Substitutions in a minibinder against the RelE toxin

The starting design was a helical minibinder of 77 residues, modelled against RelE, the toxin of an addiction module from Bacillota. It sat mainly along the helix near the target's C terminus and reached onto the neighboring strands. All structures and outcomes described here were computed, and none was measured.

Target sequence: MTRAFIQTAEFSRNWDRLGFDDEDLRLLELDIMKHPDKYPVMQGTGGLRKARVALENKGKSGGARVCYVDFVFAETVYLITVFGKKEKANLSKEERNNIKKVIEALKKSLGGE

Starting design: EEKIIEALLNILAYWNGKPFNEFFKKFKKAKTKKDKEKAFKELFKLFGIDPDKVDLSKFVDIFDEVFEEEEEEEEEQ

Predicted complex (target, then binder):
């Protein structure tokens, strides 16, 4: 199983800001490819997954959260953003539904239907 | 098409911000296609995207279809 991995500008900036490097990214991408269902979809979002990555090797505690979408039909993972544990509030049901709408719009644009 | 995907990814990357929620509020309340296009225009300005270089009508069509499809799925739950 293979995937293309595409980073948003927001992911790239935050990845660097949190002290992660290209080897850290390679390890994350390998983990996602080996275990495509390991990280749960955030309920109600229609496909936004949240992975925990360690920050202990970067002198920080609490870990980081990577949010991504795996479009199996397109063989592509979009790395949407990454943040520290305290940087983002919990999502409301309405916010999760709004995320679902954007993910569905992405699927339509990628599928050509 | 690449521009549409890139714009949608930018919208998604800011899912936790006030502009994301305000956009959806405006889009859901809009009664005309012109008002829906205005909601996208305001959002794209915040991202630094020139709304005159983007086909706003196409974004409205995509989201209208998505809203219609999701409402059907939710009723079955």
């Amino acid at each position: 199983m293979t995937r293309a991995f595409i980073q948003t500008a927001e992911f790239s900036r935050n990845w660097d800001r949190l002290g992660f490097d290209d080897e850290d990214l390679r390890l994350l991408e390998l983990d996602i490819m080996k275990h495509p269902d390991k990280y749960p979809v955030m309920q109600g979002t229609g496909g936004l997954r949240k992975a925990r990555v360690a920050l202990e090797n970067k002198g920080k505690s609490g870990g980081a959260r990577v949010c991504y979408v795996d479009f199996v039909f397109a063989e592509t993972v979009y790395l949407i953003t990454v943040f520290g544990k305290k940087e983002k509030a919990n999502l409301s049901k309405e916010e999760r539904n709004n995320i679902k709408k954007v993910i569905e719009a992405l699927k339509k644009s990628l599928g050509g239907e | 098409e690449e521009k549409i995907i890139e714009a949608l990814l930018n919208i998604l990357a800011y899912w936790n911000g006030k502009p994301f929620n305000e956009f959806f509020k405006k889009f859901k309340k809009a009664k005309t296609k012109k008002d829906k296009e205005k909601a996208f225009k305001e959002l794209f300005k915040l991202f630094g995207i020139d709304p005159d270089k983007v086909d706003l009508s196409k974004f409205v069509d995509i989201f209208d279809e998505v809203f219609e499809e999701e409402e059907e799925e939710e009723e079955e739950q």

Binder helix 1 laid I5, L8, L9, I11 and L12 on a largely hydrophobic surface that included target Y78, I80, V102, A105 and L106, and binder W15 reached toward the strands from the following loop. Helix 2 placed F20 and F24 around target N98 and V102. Helix 4 brought F63 and V66 against the same target helix, while its glutamates paired with target K100, K101 and K108. Each variant was made from the running best, initially this design.

The first variant was K3→A in binder helix 1, where the lysine had no steady contact with the target. Relative to the running best, it was predicted to leave complex formation essentially unaffected, and it was not kept. The alanine made no steady contact either, as expected of a position outside the interface. A new hydrogen bond between binder Y14 and target E10 brought no evident benefit.

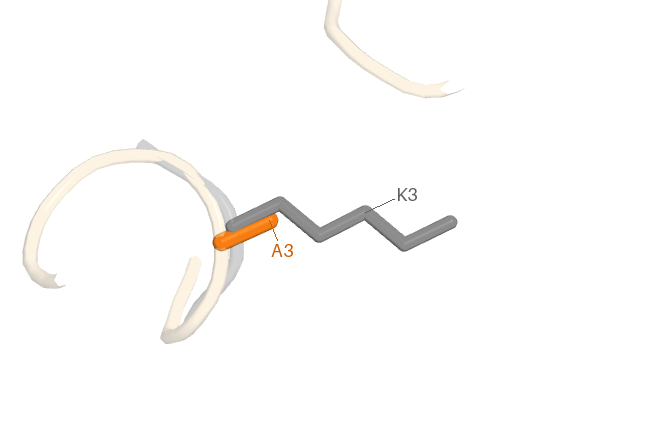
Binder K3→A, with the old side chain gray and the new one orange; target residues, blue in the close-ups, are too distant to be drawn here. Here and below, any dashes link polar atoms that lie close in one sampled model; a bond that most other predictions lack is treated as absent in the text.

The next variant combined F24→L in helix 2 with V66→L in helix 4. F24 had covered target N98, K101 and V102, and V66 had rested on target K101, E104, A105 and K108. Here the pair sharply lowered predicted binding and was discarded. L24 reached only N98 and L66 only K101, while binder F20, F63 and E65 also lost contacts. Leucine probably lacked the broad face of the ring at one site and the compact shape of valine at the other, though the two effects could not be separated.

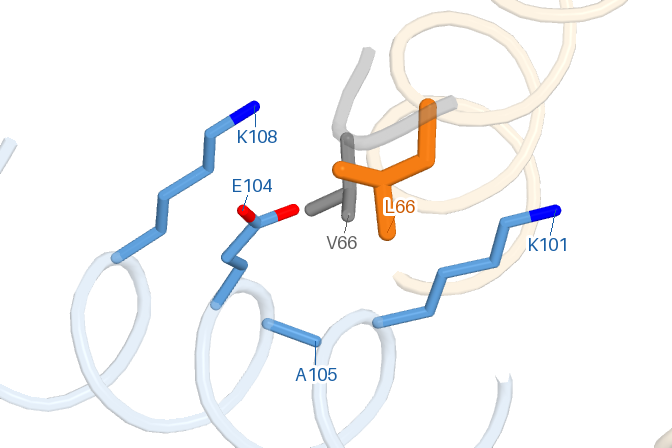
Binder V66→L with target K101, E104, A105 and K108.

F67→Y added a hydroxyl to a helix 4 ring that lay against target K101. In this variant, predicted recognition of the target was about equal to that of the running best, which stayed in place. The tyrosine still lay on K101, and binder F20 lost contact with target V102. Either ring could apparently cover the lysine's aliphatic stem, with little to gain from the hydroxyl.

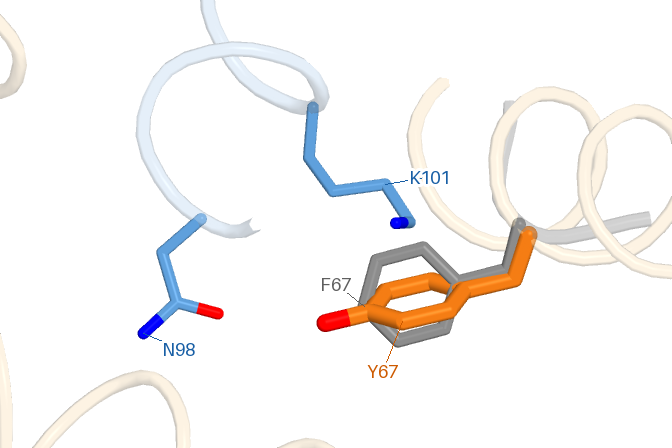
Binder F67→Y with target N98 and K101.

E65→D shortened a helix 4 glutamate that both touched target K108 and formed a salt bridge with it. The substitution seemed, in the model, to leave complex formation much as it was and was not adopted. The aspartate kept the contact but lost the salt bridge. That ion pair may have been worth little, particularly as binder E69 also paired with K108.

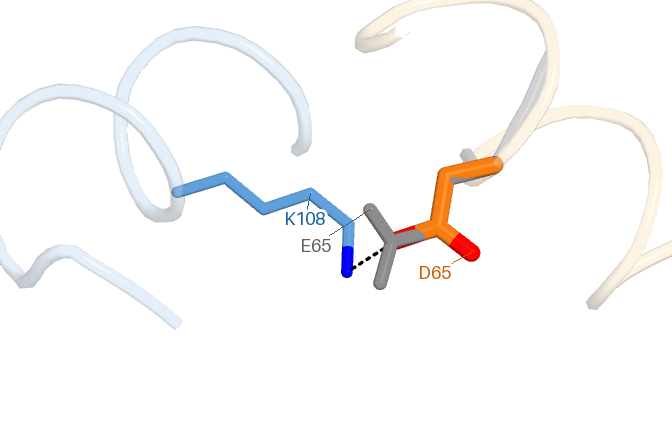
Binder E65→D with target K108.

V66→D put a carboxylate in place of the binder valine that sat among target K101, E104, A105 and K108. This lowered predicted binding, so the valine stayed. The aspartate had no steady contact, and the surrounding interface rearranged, with binder I62 meeting K108 while E65 lost its packing there and E69 its salt bridge. Despite the nearby lysines, the site seemed to suit a nonpolar group, probably because it is lined by A105 and the hydrocarbon stems of the charged residues. Target E104 may also have repelled the new charge.

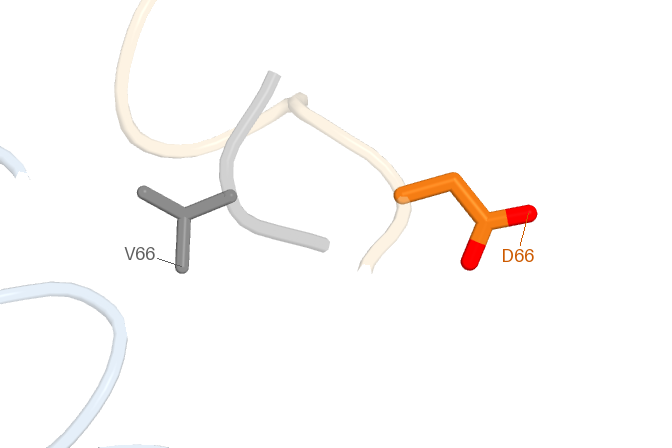
Binder V66→D, with the old binder laid onto the new pose and no target residue near enough to draw.

V66→A trimmed the same valine, with the same target neighbors, to a methyl group. Predicted recognition was poorer than in the running best, and the variant was set aside. The alanine only grazed target K101, E104 and K108. Being nonpolar and favorable to a helix was apparently insufficient without the bulk to reach across.

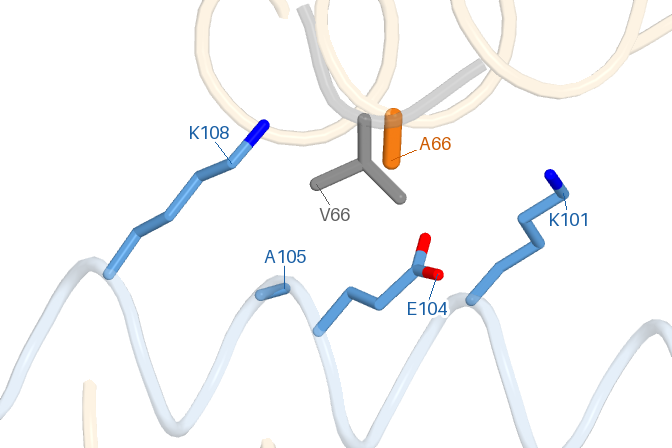
Binder V66→A with target K101, E104, A105 and K108.

L8→N in helix 1 was paired with E73→D in helix 4. L8 had rested on target A105 and L106, whereas E73 had only brushed target K100. Relative to the running best, the pair was predicted to disfavor complex formation strongly and was dropped. The model could not place this binder reliably, so no new contacts could be read. A polar amide on a hydrophobic patch was the likelier cause, although neither substitution was tried alone.

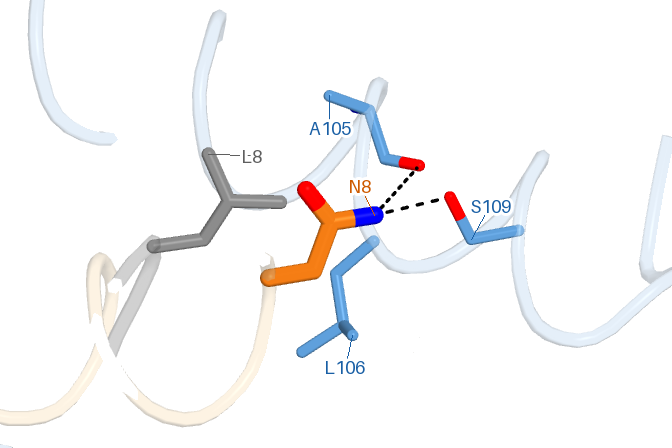
Binder L8→N with target A105, L106 and S109.

F63→P and E69→I were made together in helix 4. F63 had lain on target V102 and A105, and E69 had formed a salt bridge with target K108. Here predicted binding fell steeply, and neither was kept. The position of the binder was again uncertain. Proline lacks the backbone NH needed within a helix and would also have removed the aromatic contact, while isoleucine could not pair with a lysine. Either or both may have contributed.

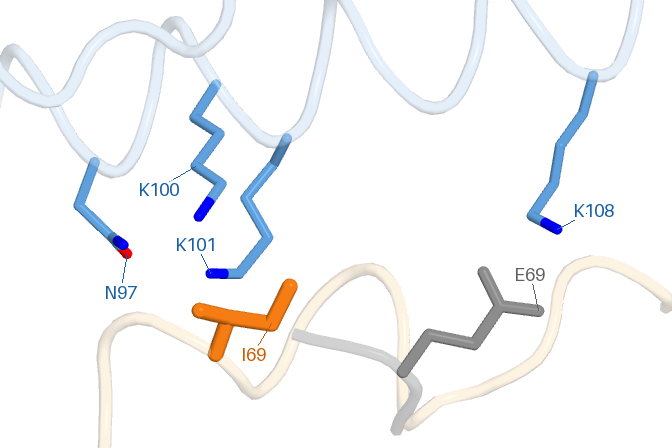
Binder E69→I, with the variant laid onto the earlier design's pose, beside target N97, K100, K101 and K108.

W15→F was combined with E74→K, both in binder loops. The tryptophan had touched target T81, F83, K88, L91 and I99, and E74 had made only glancing contact with target N97. In this variant, predicted recognition improved, and it became the running best. F15 kept T81, L91 and I99 but exchanged F83 and K88 for L48 and C67, while binder L12 lost contact with I99. The smaller ring may have settled further into the hydrophobic pocket by the strands. K74 had no steady contact, but a contribution from its reversed charge could not be excluded.

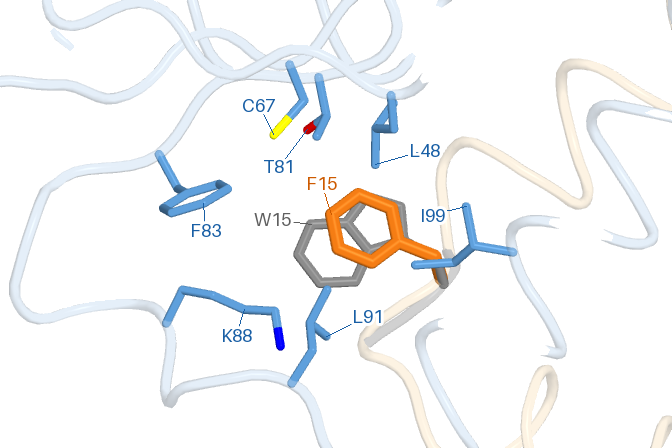
Binder W15→F with target L48, C67, T81, F83, K88, L91 and I99.

E1→N changed the binder's first residue, which had scarcely reached target S109. Relative to the running best, it was predicted to favor complex formation and was carried forward. The asparagine formed a hydrogen bond to the backbone of S109. Near the end of a target helix, where backbone carbonyls often lack partners, a neutral amide that can donate a hydrogen bond plausibly fitted better than a carboxylate.

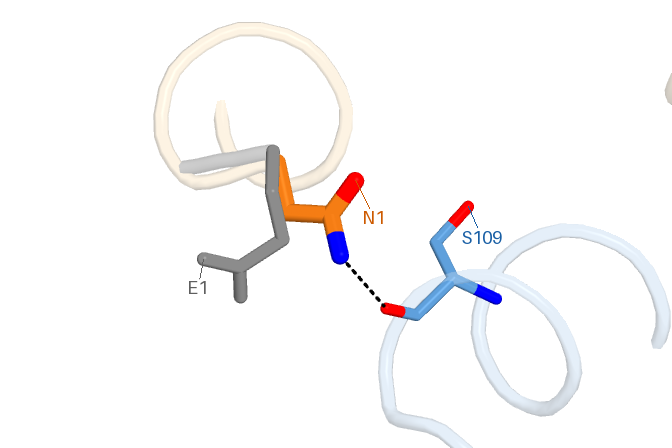
Binder E1→N with target S109.

E65→T returned to the binder glutamate that lay against target K108 and paired with its charge. Here predicted binding held steady, and the running best was unchanged. Threonine kept the contact without the salt bridge, and binder N16 shifted from target K88 to A89. As with aspartate, the result suggested that this ion pair was dispensable.

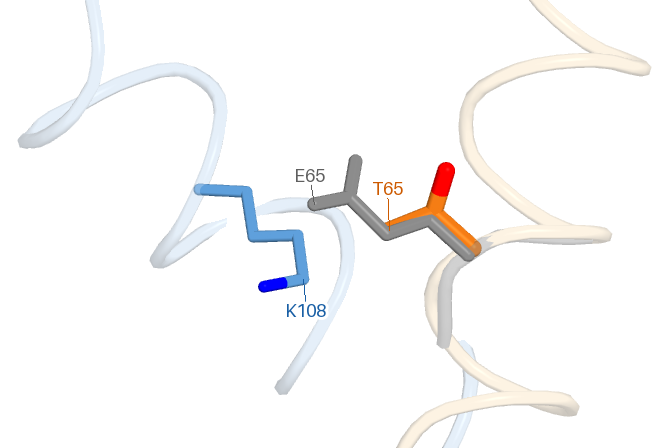
Binder E65→T with target K108.

K28→A in helix 2 came with V66→I in helix 4. In the running best, K28 had a salt bridge to target E94 and a hydrogen bond to target N98, and V66 occupied its usual site. Predicted recognition was about equal to that of the running best, so neither was taken up. A28 lost both interactions, though binder N21 gained a hydrogen bond to N98. I66 retained all the valine's partners, target K101, E104, A105 and K108. Like valine, and unlike leucine, isoleucine branches at the beta carbon, which may be the shape this site suits. Opposing effects of the two substitutions could also have cancelled.

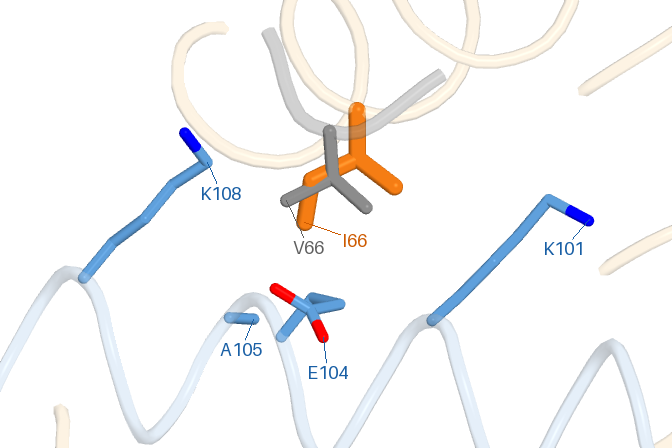
Binder V66→I with target K101, E104, A105 and K108.

L8→F and F15→L exchanged an aliphatic and an aromatic side chain in the binder. L8 had lain on target A105 and L106, and F15 on target L48, C67, T81, L91 and I99. The pair was predicted to disfavor complex formation by a wide margin and was discarded. F8 added a contact with target V102, but L15 held only T81 and I99. Binder L12 and N16 gained contacts, while A13 lost target T8 and Y14 lost target E10. An underfilled pocket at position 15, a ring that displaced helix 1, or both could account for the loss.

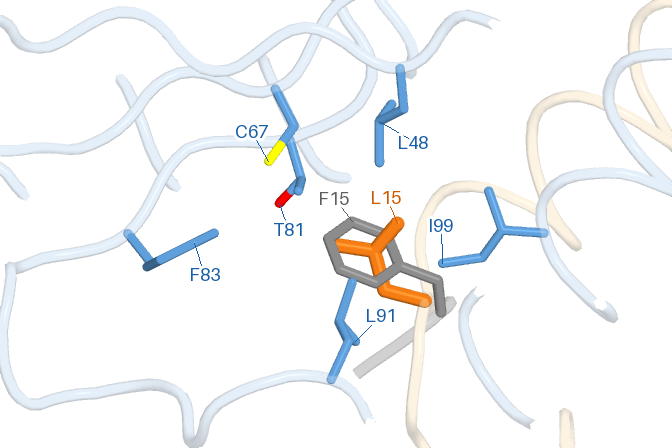
Binder F15→L with target L48, C67, T81, F83, L91 and I99.

L8→R and L12→F both fell in binder helix 1, where L8 had touched target A105 and L106 and L12 had nestled among target I80, V102 and I103. Here predicted binding dropped sharply, and both leucines stayed. No dependable arrangement of the complex emerged. Arginine would have brought charge onto a nonpolar surface, and phenylalanine may have crowded the space between the target's helix and strand, but their shares were unknown.

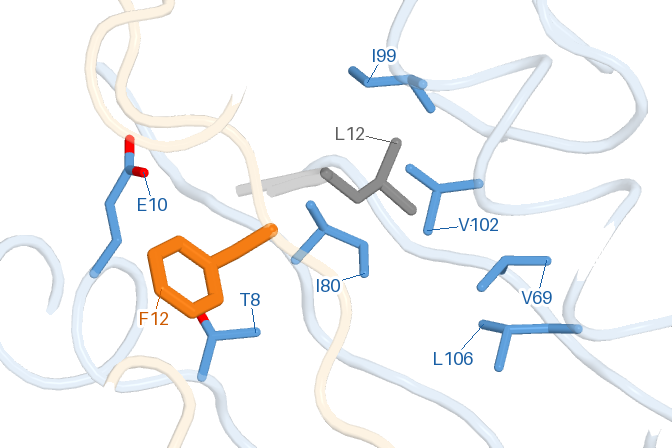
Binder L12→F with target T8, E10, V69, I80, I99, V102 and L106.

N10→K and I11→M changed adjacent residues of binder helix 1. N10 had no steady contact, and I11 had rested on target V102. In this variant, predicted recognition was improved over the running best, which it replaced. Binder K10 lay against target E10 and formed a salt bridge with it, M11 kept the contact with V102, and binder A13 lost target T8. The new ion pair was the most visible explanation, though the more flexible methionine may also have helped.

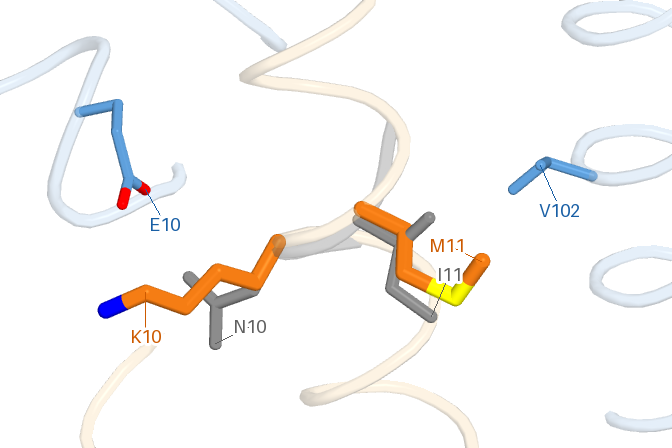
Binder I11→M and N10→K with target E10 and V102.

K25→R altered a helix 2 lysine with no steady target contact. Relative to the running best, it was predicted to leave complex formation about the same and was not retained. The arginine also found no steady partner, consistent with a conservative change away from the interface.

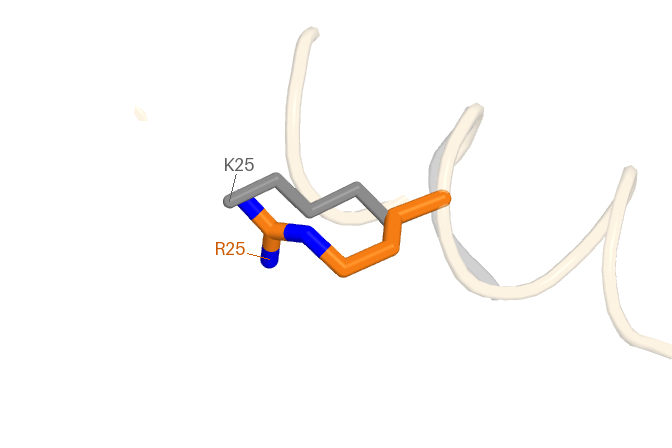
Binder K25→R, with no target residue close enough to be drawn.

The overall best design carried E1→N, N10→K, I11→M, W15→F and E74→K. It was predicted to bind far better than the start, and its interface was modelled with confidence. The hydrogen bond from binder N1 was not among the main contacts of this final model, which left that explanation tentative.

Final design: NEKIIEALLKMLAYFNGKPFNEFFKKFKKAKTKKDKEKAFKELFKLFGIDPDKVDLSKFVDIFDEVFEEEEEEKEEQ

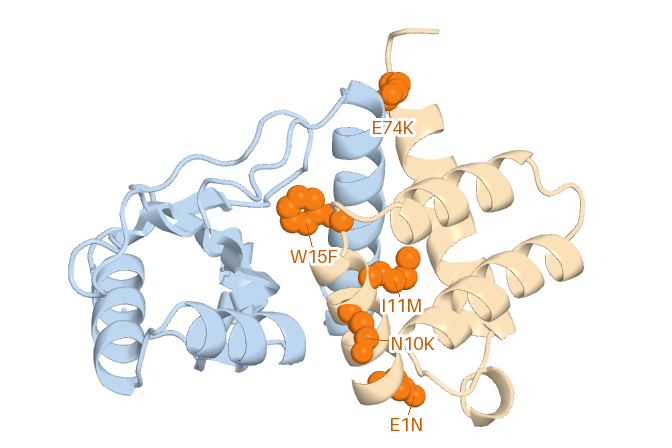
The whole final complex, with the target pale blue, the binder pale orange and the side chains that differ from the start as orange spheres.

The predictions favored a binder that covered the target's hydrophobic surface around I80, I99, V102, A105 and L106 with closely fitted nonpolar side chains. That meant leucines at binder positions 8 and 12, rings at 24 and 63, and phenylalanine at 15 in the pocket formed by target L48, C67, L91 and I99, although the evidence at all these positions came from paired substitutions. Position 66 favored valine over alanine or aspartate and appeared to accept isoleucine. At the rim, the predictions favored asparagine at position 1 and a lysine at 10 facing target E10, the latter alongside methionine at 11. Positions 3, 25, 65 and 67 tolerated the changes tried. The patterns to avoid, on these predictions, were polar, charged or bulkier residues at 8, a ring at 12, proline within helix 4, and smaller side chains that left the sites at 15, 24 or 66 underfilled.